The target was the DUF7344 domain-containing protein of Haladaptatus salinisoli.

Target sequence: MTSRERPETPAVDDLSIPTQSLDAILDLLSNEYRRHILYHFHGQPQAVATVDELVTHLRTQFDIQVAGDTDRLRIQLLHTHLPRLEKHGILEYDERSETVHYRDKREIERVVAIVKFAEIQRENTICLF

Starting binder: SSSEILKFIKKLLKKALNGSKPSEEEIKELLERAKKNTSKNKKLGELAEIIIIALLEIARKRS

Computed backbone of the complex, before any changes:
């Protein structure tokens, strides 16, 4: 039984984002695979996904159908993208179960929501340039 | 340089997230910097384009 059944009073904070946190967020968002990992968690009711679920999501998003490219994607996810997201406290990777637990919902969630909307708009409209 | 455009992106995004509306001049400056960087650094140009759209949406909601 999780201790989370005893709720804390939620505070809707409008705290300014520290400069270091924004640096980390922009670094994470500079890569399209990392953006779509974050979008996946933002659009899910659960804050947990398996590595296989993330690979499927990215394959679908980027239309990756060649098996060798899928293997390369999985390697990049495990060795580059998940470690970088974990380093900044955004998620935790459990190697035994091969699951990813999304952790940082306050600051990054606000940025991800806006960035996700903006990327959808960019894809659906004529490029600004 | 990529460091310069990221600093400018950070400045405008932090301002917007803290409740302020970025000025039209600031958004135009980011657009100009993004155009200069798109041919040299496609990933950075893409991020800048996404941020411009995000800033316009934020400005729309606050006007």
């Amino acid at each position: 039984m999780t201790s989370r059944e005893r709720p804390e009073t939620p505070a809707v904070d409008d705290l300014s984002i520290p400069t270091q946190s924004l640096d980390a967020i922009l670094d994470l968002l500079s890569n399209e695979y990392r953006r779509h990992i974050l979008y996946h968690f933002h659009g899910q009711p659960q804050a947990v996904a398996t590595v296989d679920e993330l690979v499927t999501h990215l394959r679908t998003q980027f239309d990756i159908q060649v098996a060798g490219d899928t293997d390369r994607l999985r390697i990049q996810l495990l060795h580059t993208h998940l470690p970088r997201l974990e380093k900044h406290g955004i998620l935790e990777y459990d190697e035994r179960s091969e699951t990813v637990h999304y952790r940082d919902k306050r600051e990054i969630e606000r940025v991800v929501a806006i960035v996700k909307f903006a990327e959808i708009q960019r894809e659906n409209t004529i490029c600004l340039f | 340089s990529s460091s310069e455009i990221l600093k400018f992106i950070k400045k405008l995004l932090k301002k917007a997230l803290n409740g302020s509306k970025p000025s039209e001049e600031e958004i135009k400056e980011l657009l100009e910097r993004a155009k200069k960087n798109t041919s040299k650094n496609k990933k950075l140009g893409e991020l800048a384009e996404i941020i411009i759209i995000a800033l316009l949406e934020i400005a729309r909601k606050r006007s």

All structures and binding outcomes described here were computed, not measured.

## Mutant 1: L13F+K14R

The L13F+K14R mutant was predicted to bind more strongly than the starting binder and became the template. In binder helix 1, F13 kept the leucine's contacts with target L26 and V111 but lost L22. R14 still touched target L22, and added contact with T19 and a salt bridge to D23. An aromatic ring on a hydrophobic patch and an arginine beside an acid were both plausible gains, though neither was tested alone.

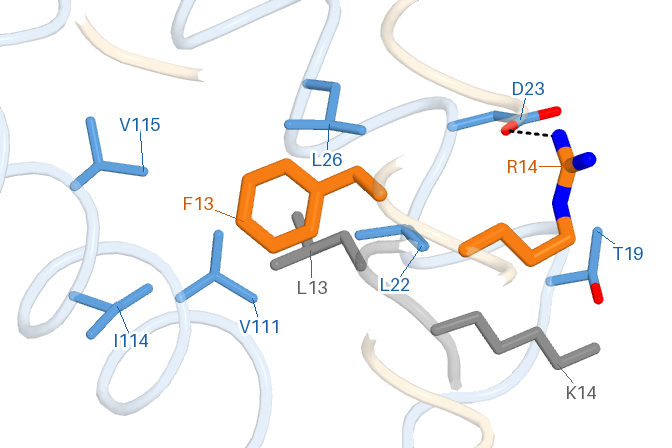
L13F+K14R near target T19, L22, D23, L26 and V111, with old side chains gray, new ones orange and target residues blue. The close-ups each come from a single predicted structure, whose polar contacts are dashed; the description keeps to bonds found in a majority of the models.

## Mutant 2: K10I+L31Y+E49M

K10I+L31Y+E49M disfavored predicted binding, so the template stayed. Binder I10 still lay against target D23 and L26 but could not form the lysine's salt bridge to D27. In helix 2, Y31 lost target F129, and in helix 3, M49 only grazed target R122, the glutamate's former partner. The binder shifted, perhaps because these charge pairs were gone.

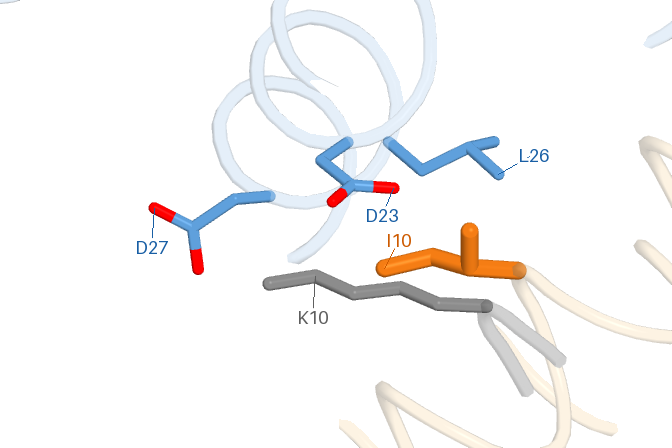
K10I beside target D23, L26 and D27.

## Mutant 3: E57G

The E57G mutant was expected to bind far worse. In binder helix 3, E57 had rested on target I114 and F117, whereas glycine made no lasting contact and the binder moved. Removing the side chain probably cost packing and may also have loosened the helix.

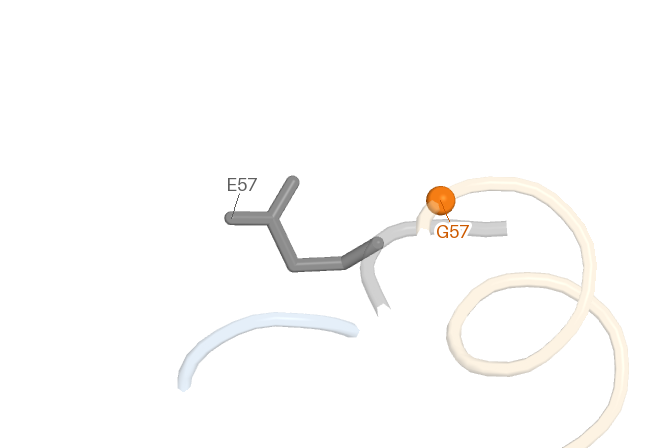
E57G, with the old binder overlaid on the new pose.

## Mutant 4: F13A+E49L+E57W

Computed binding of F13A+E49L+E57W was far weaker than the template's, and no reliable complex emerged. Binder F13 had touched target L26 and V111, E49 had engaged target R122 and F129, and E57 had met target I114 and F117. Lost hydrophobic surface, lost charge or the bulk of tryptophan could each have been responsible.

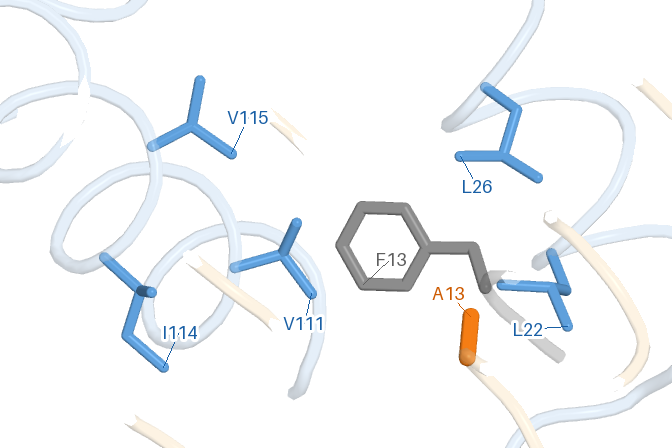
F13A near target L22, L26, V111, I114 and V115.

## Mutant 5: A54L

A54L, in binder helix 3, strongly disfavored modelled binding. The alanine had only brushed target I114 and A118, yet with leucine the binder could not be placed reliably. That light contact may have marked a tight space with no room for a larger side chain.

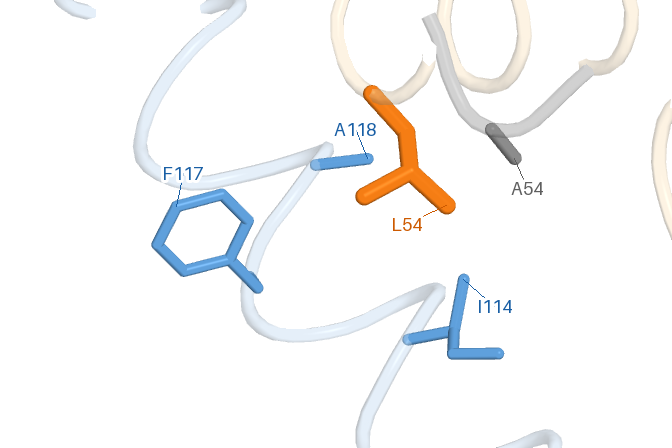
A54L beside target I114, F117 and A118.

## Mutant 6: E49P

The E49P mutant bound far worse in the prediction, and its position on the target was uncertain. Binder E49 had formed a salt bridge with target R122 and touched F129. Proline lacks both the charge and a backbone hydrogen-bond donor, so it probably disrupted helix 3 as well as the pairing.

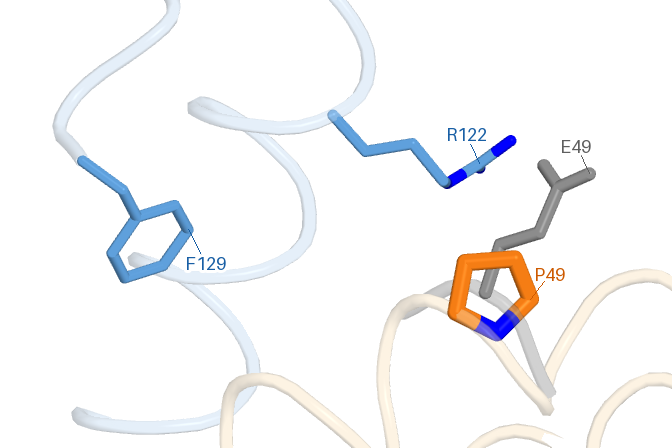
E49P beside target R122 and F129.

## Mutant 7: K10E+K35Y+E49L

When K10E+K35Y+E49L was modelled, it bound much less strongly than the template and had no dependable binding mode. Binder K10 and E49 had paired with target D27 and R122 respectively, while K35 in helix 2 had touched target F129. Reversing one charge and removing the other likely spoiled the electrostatic match; the tyrosine's role was unclear.

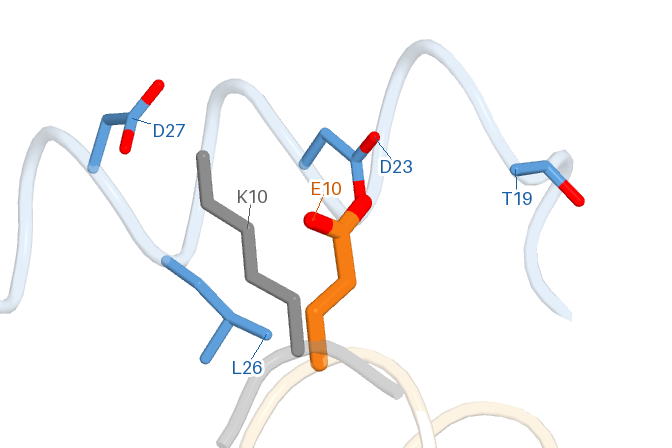
K10E near target T19, D23, L26 and D27, with the mutant overlaid on the template's pose.

## Mutant 8: K35W+E49M+I52W

K35W+E49M+I52W weighed heavily against predicted binding and gave no trustworthy complex. All three original binder residues had touched target F129. Two tryptophans may have crowded that ring, while methionine could not maintain the salt bridge to target R122.

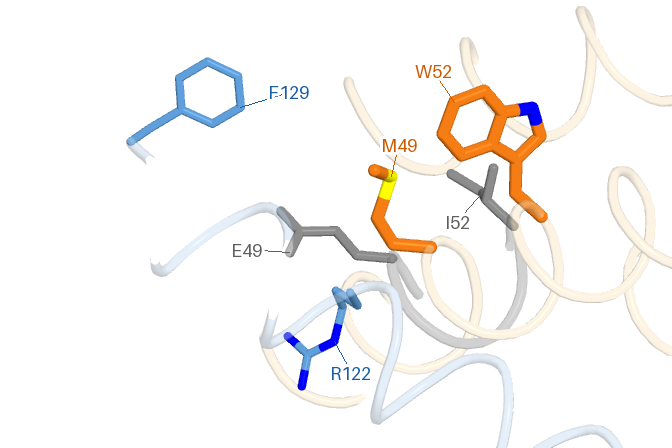
E49M+I52W near target R122 and F129.

## Mutant 9: E49N+I52K

The E49N+I52K mutant was expected to bind much worse. Neither new side chain held a stable contact, so the salt bridge to target R122 and their packing against target F129 disappeared. Binder L31 and K35 also let go of that ring. A short neutral amide and a lysine appeared ill-suited to a patch that was both basic and hydrophobic.

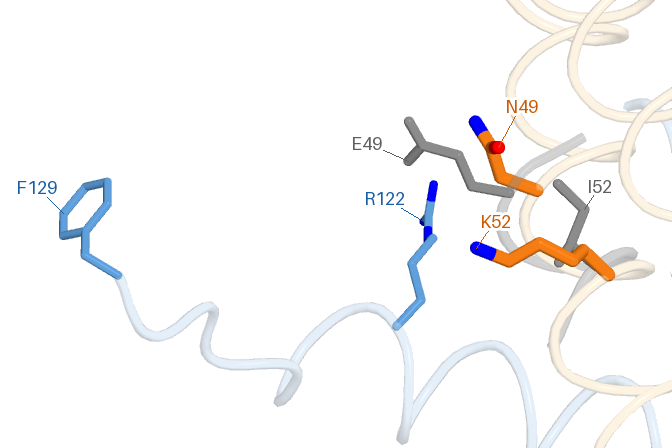
E49N+I52K near target R122 and F129.

## Mutant 10: K43R+R62E

For K43R+R62E, both in binder helix 3, computed binding fell far below the template's. K43 had formed a salt bridge with target E32, whereas R43 lay against target S30. Binder R14 also lost its pairing with target D23. Position 62 made no lasting contact before or after, and the contacts did not clearly explain so large a drop.

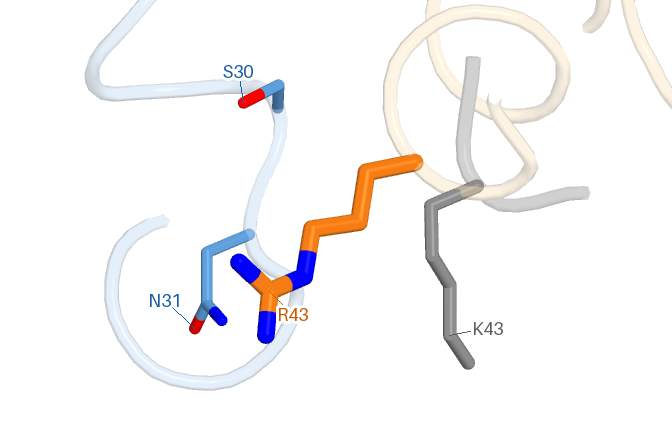
K43R near target S30 and N31, with the old binder overlaid on the new pose.

## Mutant 11: L17I+E46D+I53D

L17I+E46D+I53D greatly disfavored modelled binding. Binder position 17 lost its packing on target L15 and L22, the shorter D46 scarcely reached target R122, and the binder shifted. In helix 3, I53 had nestled among target A118, Q121, R122 and L128, but aspartate offered only a salt bridge to R122. That bridge was probably a poor exchange for broad nonpolar packing.

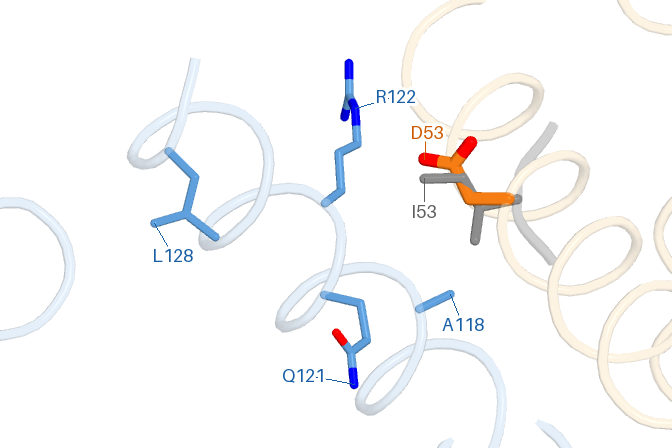
I53D among target A118, Q121, R122 and L128.

## Mutant 12: K43S+I53T+E57I

The K43S+I53T+E57I mutant was predicted to bind worse. Binder S43 lost the salt bridge to target E32, and T53 retained only target A118. In the altered pose, binder I57 touched target F117, A118 and Q121, but this apparently did not offset the losses along helix 3.

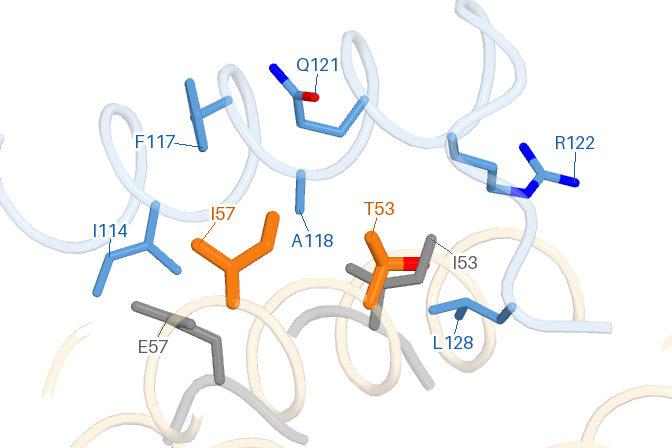
I53T+E57I near target F117, A118, Q121, R122 and L128.

## Mutant 13: K10E

Assessed alone, K10E gave far weaker predicted binding than the template. Binder E10 touched target L22, D23 and L26, but the lysine's salt bridge to D27 was gone and a negative charge now sat near D23. Binder R14 lost its bridge to that aspartate too. Repulsion from this acidic stretch was the likely cause.

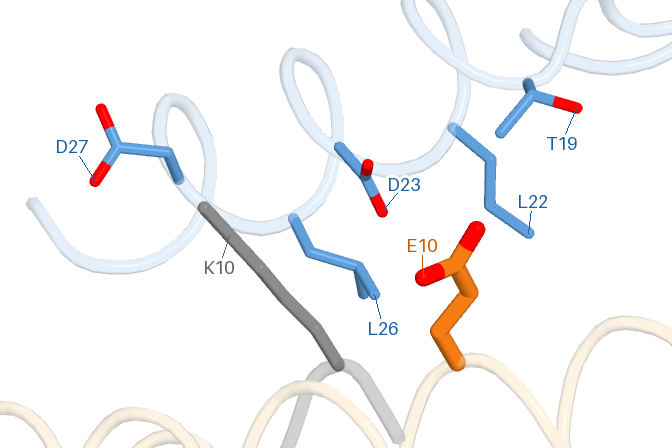
K10E near target L22, D23, L26 and D27.

## Mutant 14: L6V+E46A+E57Y

L6V+E46A+E57Y worked against computed binding. Binder position 6, in helix 1, remained marginal to the interface. A46 removed an acid near target E32 but gave up most contact with target R122. Binder Y57 lost target I114, kept F117 and hydrogen-bonded to Q121. The pose changed and binder K10 exchanged target D27 for D23 as its salt-bridge partner, so no single cause stood out.

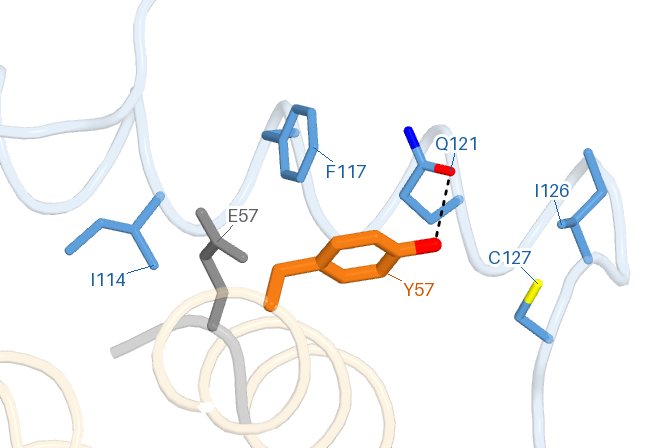
E57Y near target I114, F117 and Q121.

## Mutant 15: I53T+E57V

The I53T+E57V mutant bound far worse in the model. Binder T53 kept target Q121, R122 and L128 but lost A118, while V57 kept target F117 but lost I114. These short, beta-branched residues may have filled the interface less well, and both are relatively poor helix formers.

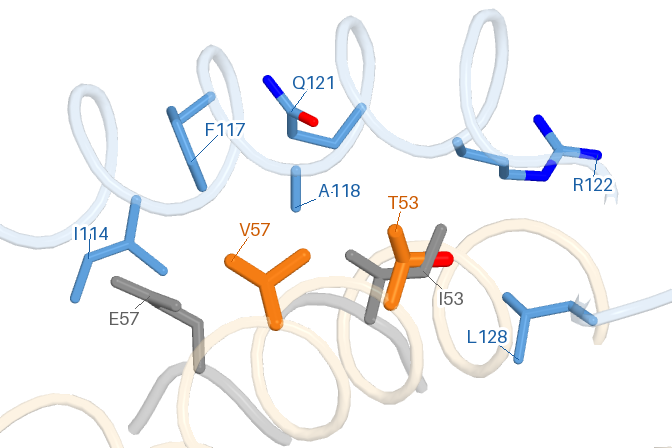
I53T+E57V near target I114, F117, A118, Q121, R122 and L128.

## Mutant 16: L56I

Modelled binding of L56I was stronger than that of the L13F+K14R template, and the replacement was carried forward. In binder helix 3, leucine had made no stable target contact, and isoleucine only skimmed target L128. Elsewhere, binder F13 gained target I114, L17 gained a backbone hydrogen bond to target R110, and K10 moved its salt bridge from target D27 to D23. The local contact explained little, so the benefit may have been indirect.

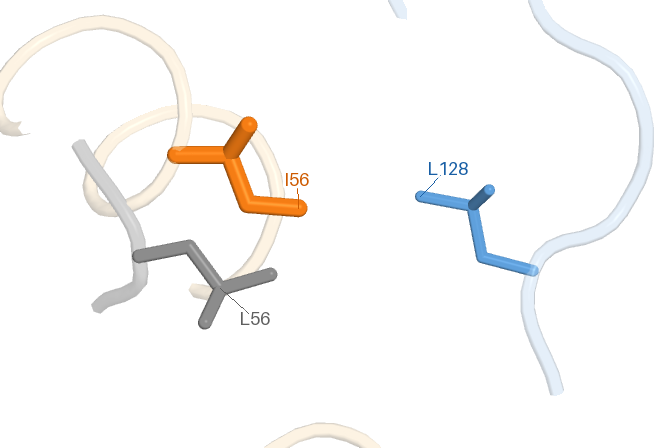
L56I beside target L128.

## Mutant 17: K10R+L17E+K43E

K10R+L17E+K43E favored predicted binding relative to the new template and was kept. Binder R10 preserved the salt bridge to target D23 and traded contact with L26 for T19 and L22. Binder E17 gave up the leucine's packing on target I17 and V111, touching I114 instead and forming a salt bridge with R110 in place of the backbone hydrogen bond.

Binder K43 had no lasting contact in this template, whereas E43 met target S30 and hydrogen-bonded to N31. Binder L6 also settled against target D23, L26 and D27. Better polar matching probably helped, although no replacement could be credited individually.

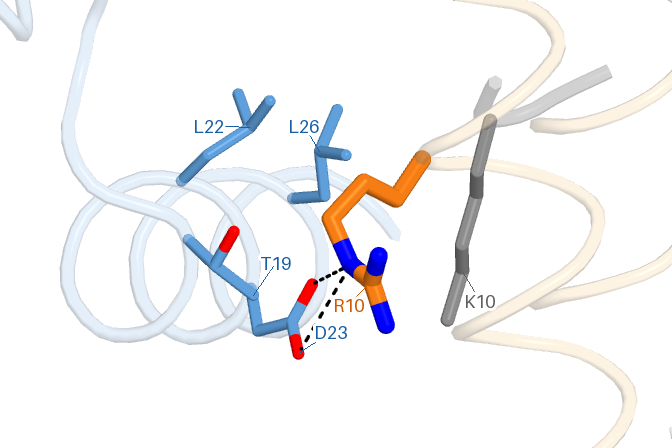
K10R near target T19, L22, D23 and L26.

## The resulting design

The best design carried K10R+L13F+K14R+L17E+K43E+L56I and was predicted to bind far better than the starting binder, with a confidently modelled interface.

Final binder: SSSEILKFIRKLFRKAENGSKPSEEEIKELLERAKKNTSKNKELGELAEIIIIALIEIARKRS

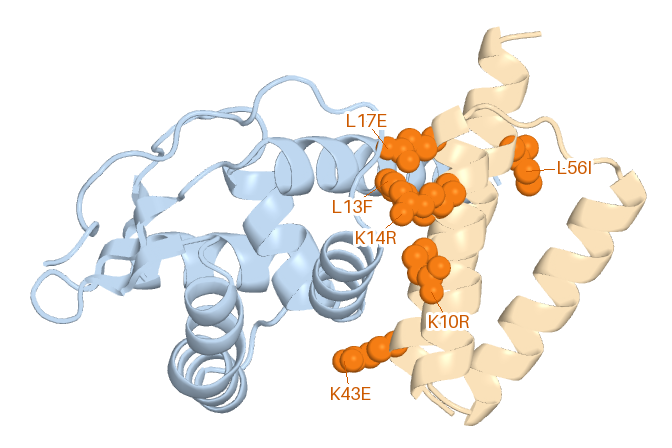
The final complex, with the target pale blue, the binder pale orange and side chains that differ from the start as orange spheres.

The predictions favored a hydrophobic center on binder helices 1 and 3, bordered by matching polar groups. Binder F13 covered target L22, L26, V111 and I114, while binder L47, I50, I53 and I58 extended the packing toward target L29, F117 and A118. Around them, the preferred design had arginines at 10 and 14 near target T19 and D23, glutamate at 17 opposite target R110, and a hydrogen-bond acceptor at 43 for target N31. Those border residues arrived in combinations; isoleucine at 56 was the only gain shown alone.

The predictions also favored keeping a small residue at binder position 54, isoleucine at 53 and glutamates at 49 and 57, although E49 was not among the final design's main contacts. They argued most directly against an acid at 10, added bulk at 54, proline at 49 and glycine at 57. Less directly, they discouraged shrinking F13, making position 53 polar, or surrounding target F129 with bulkier or positively charged replacements.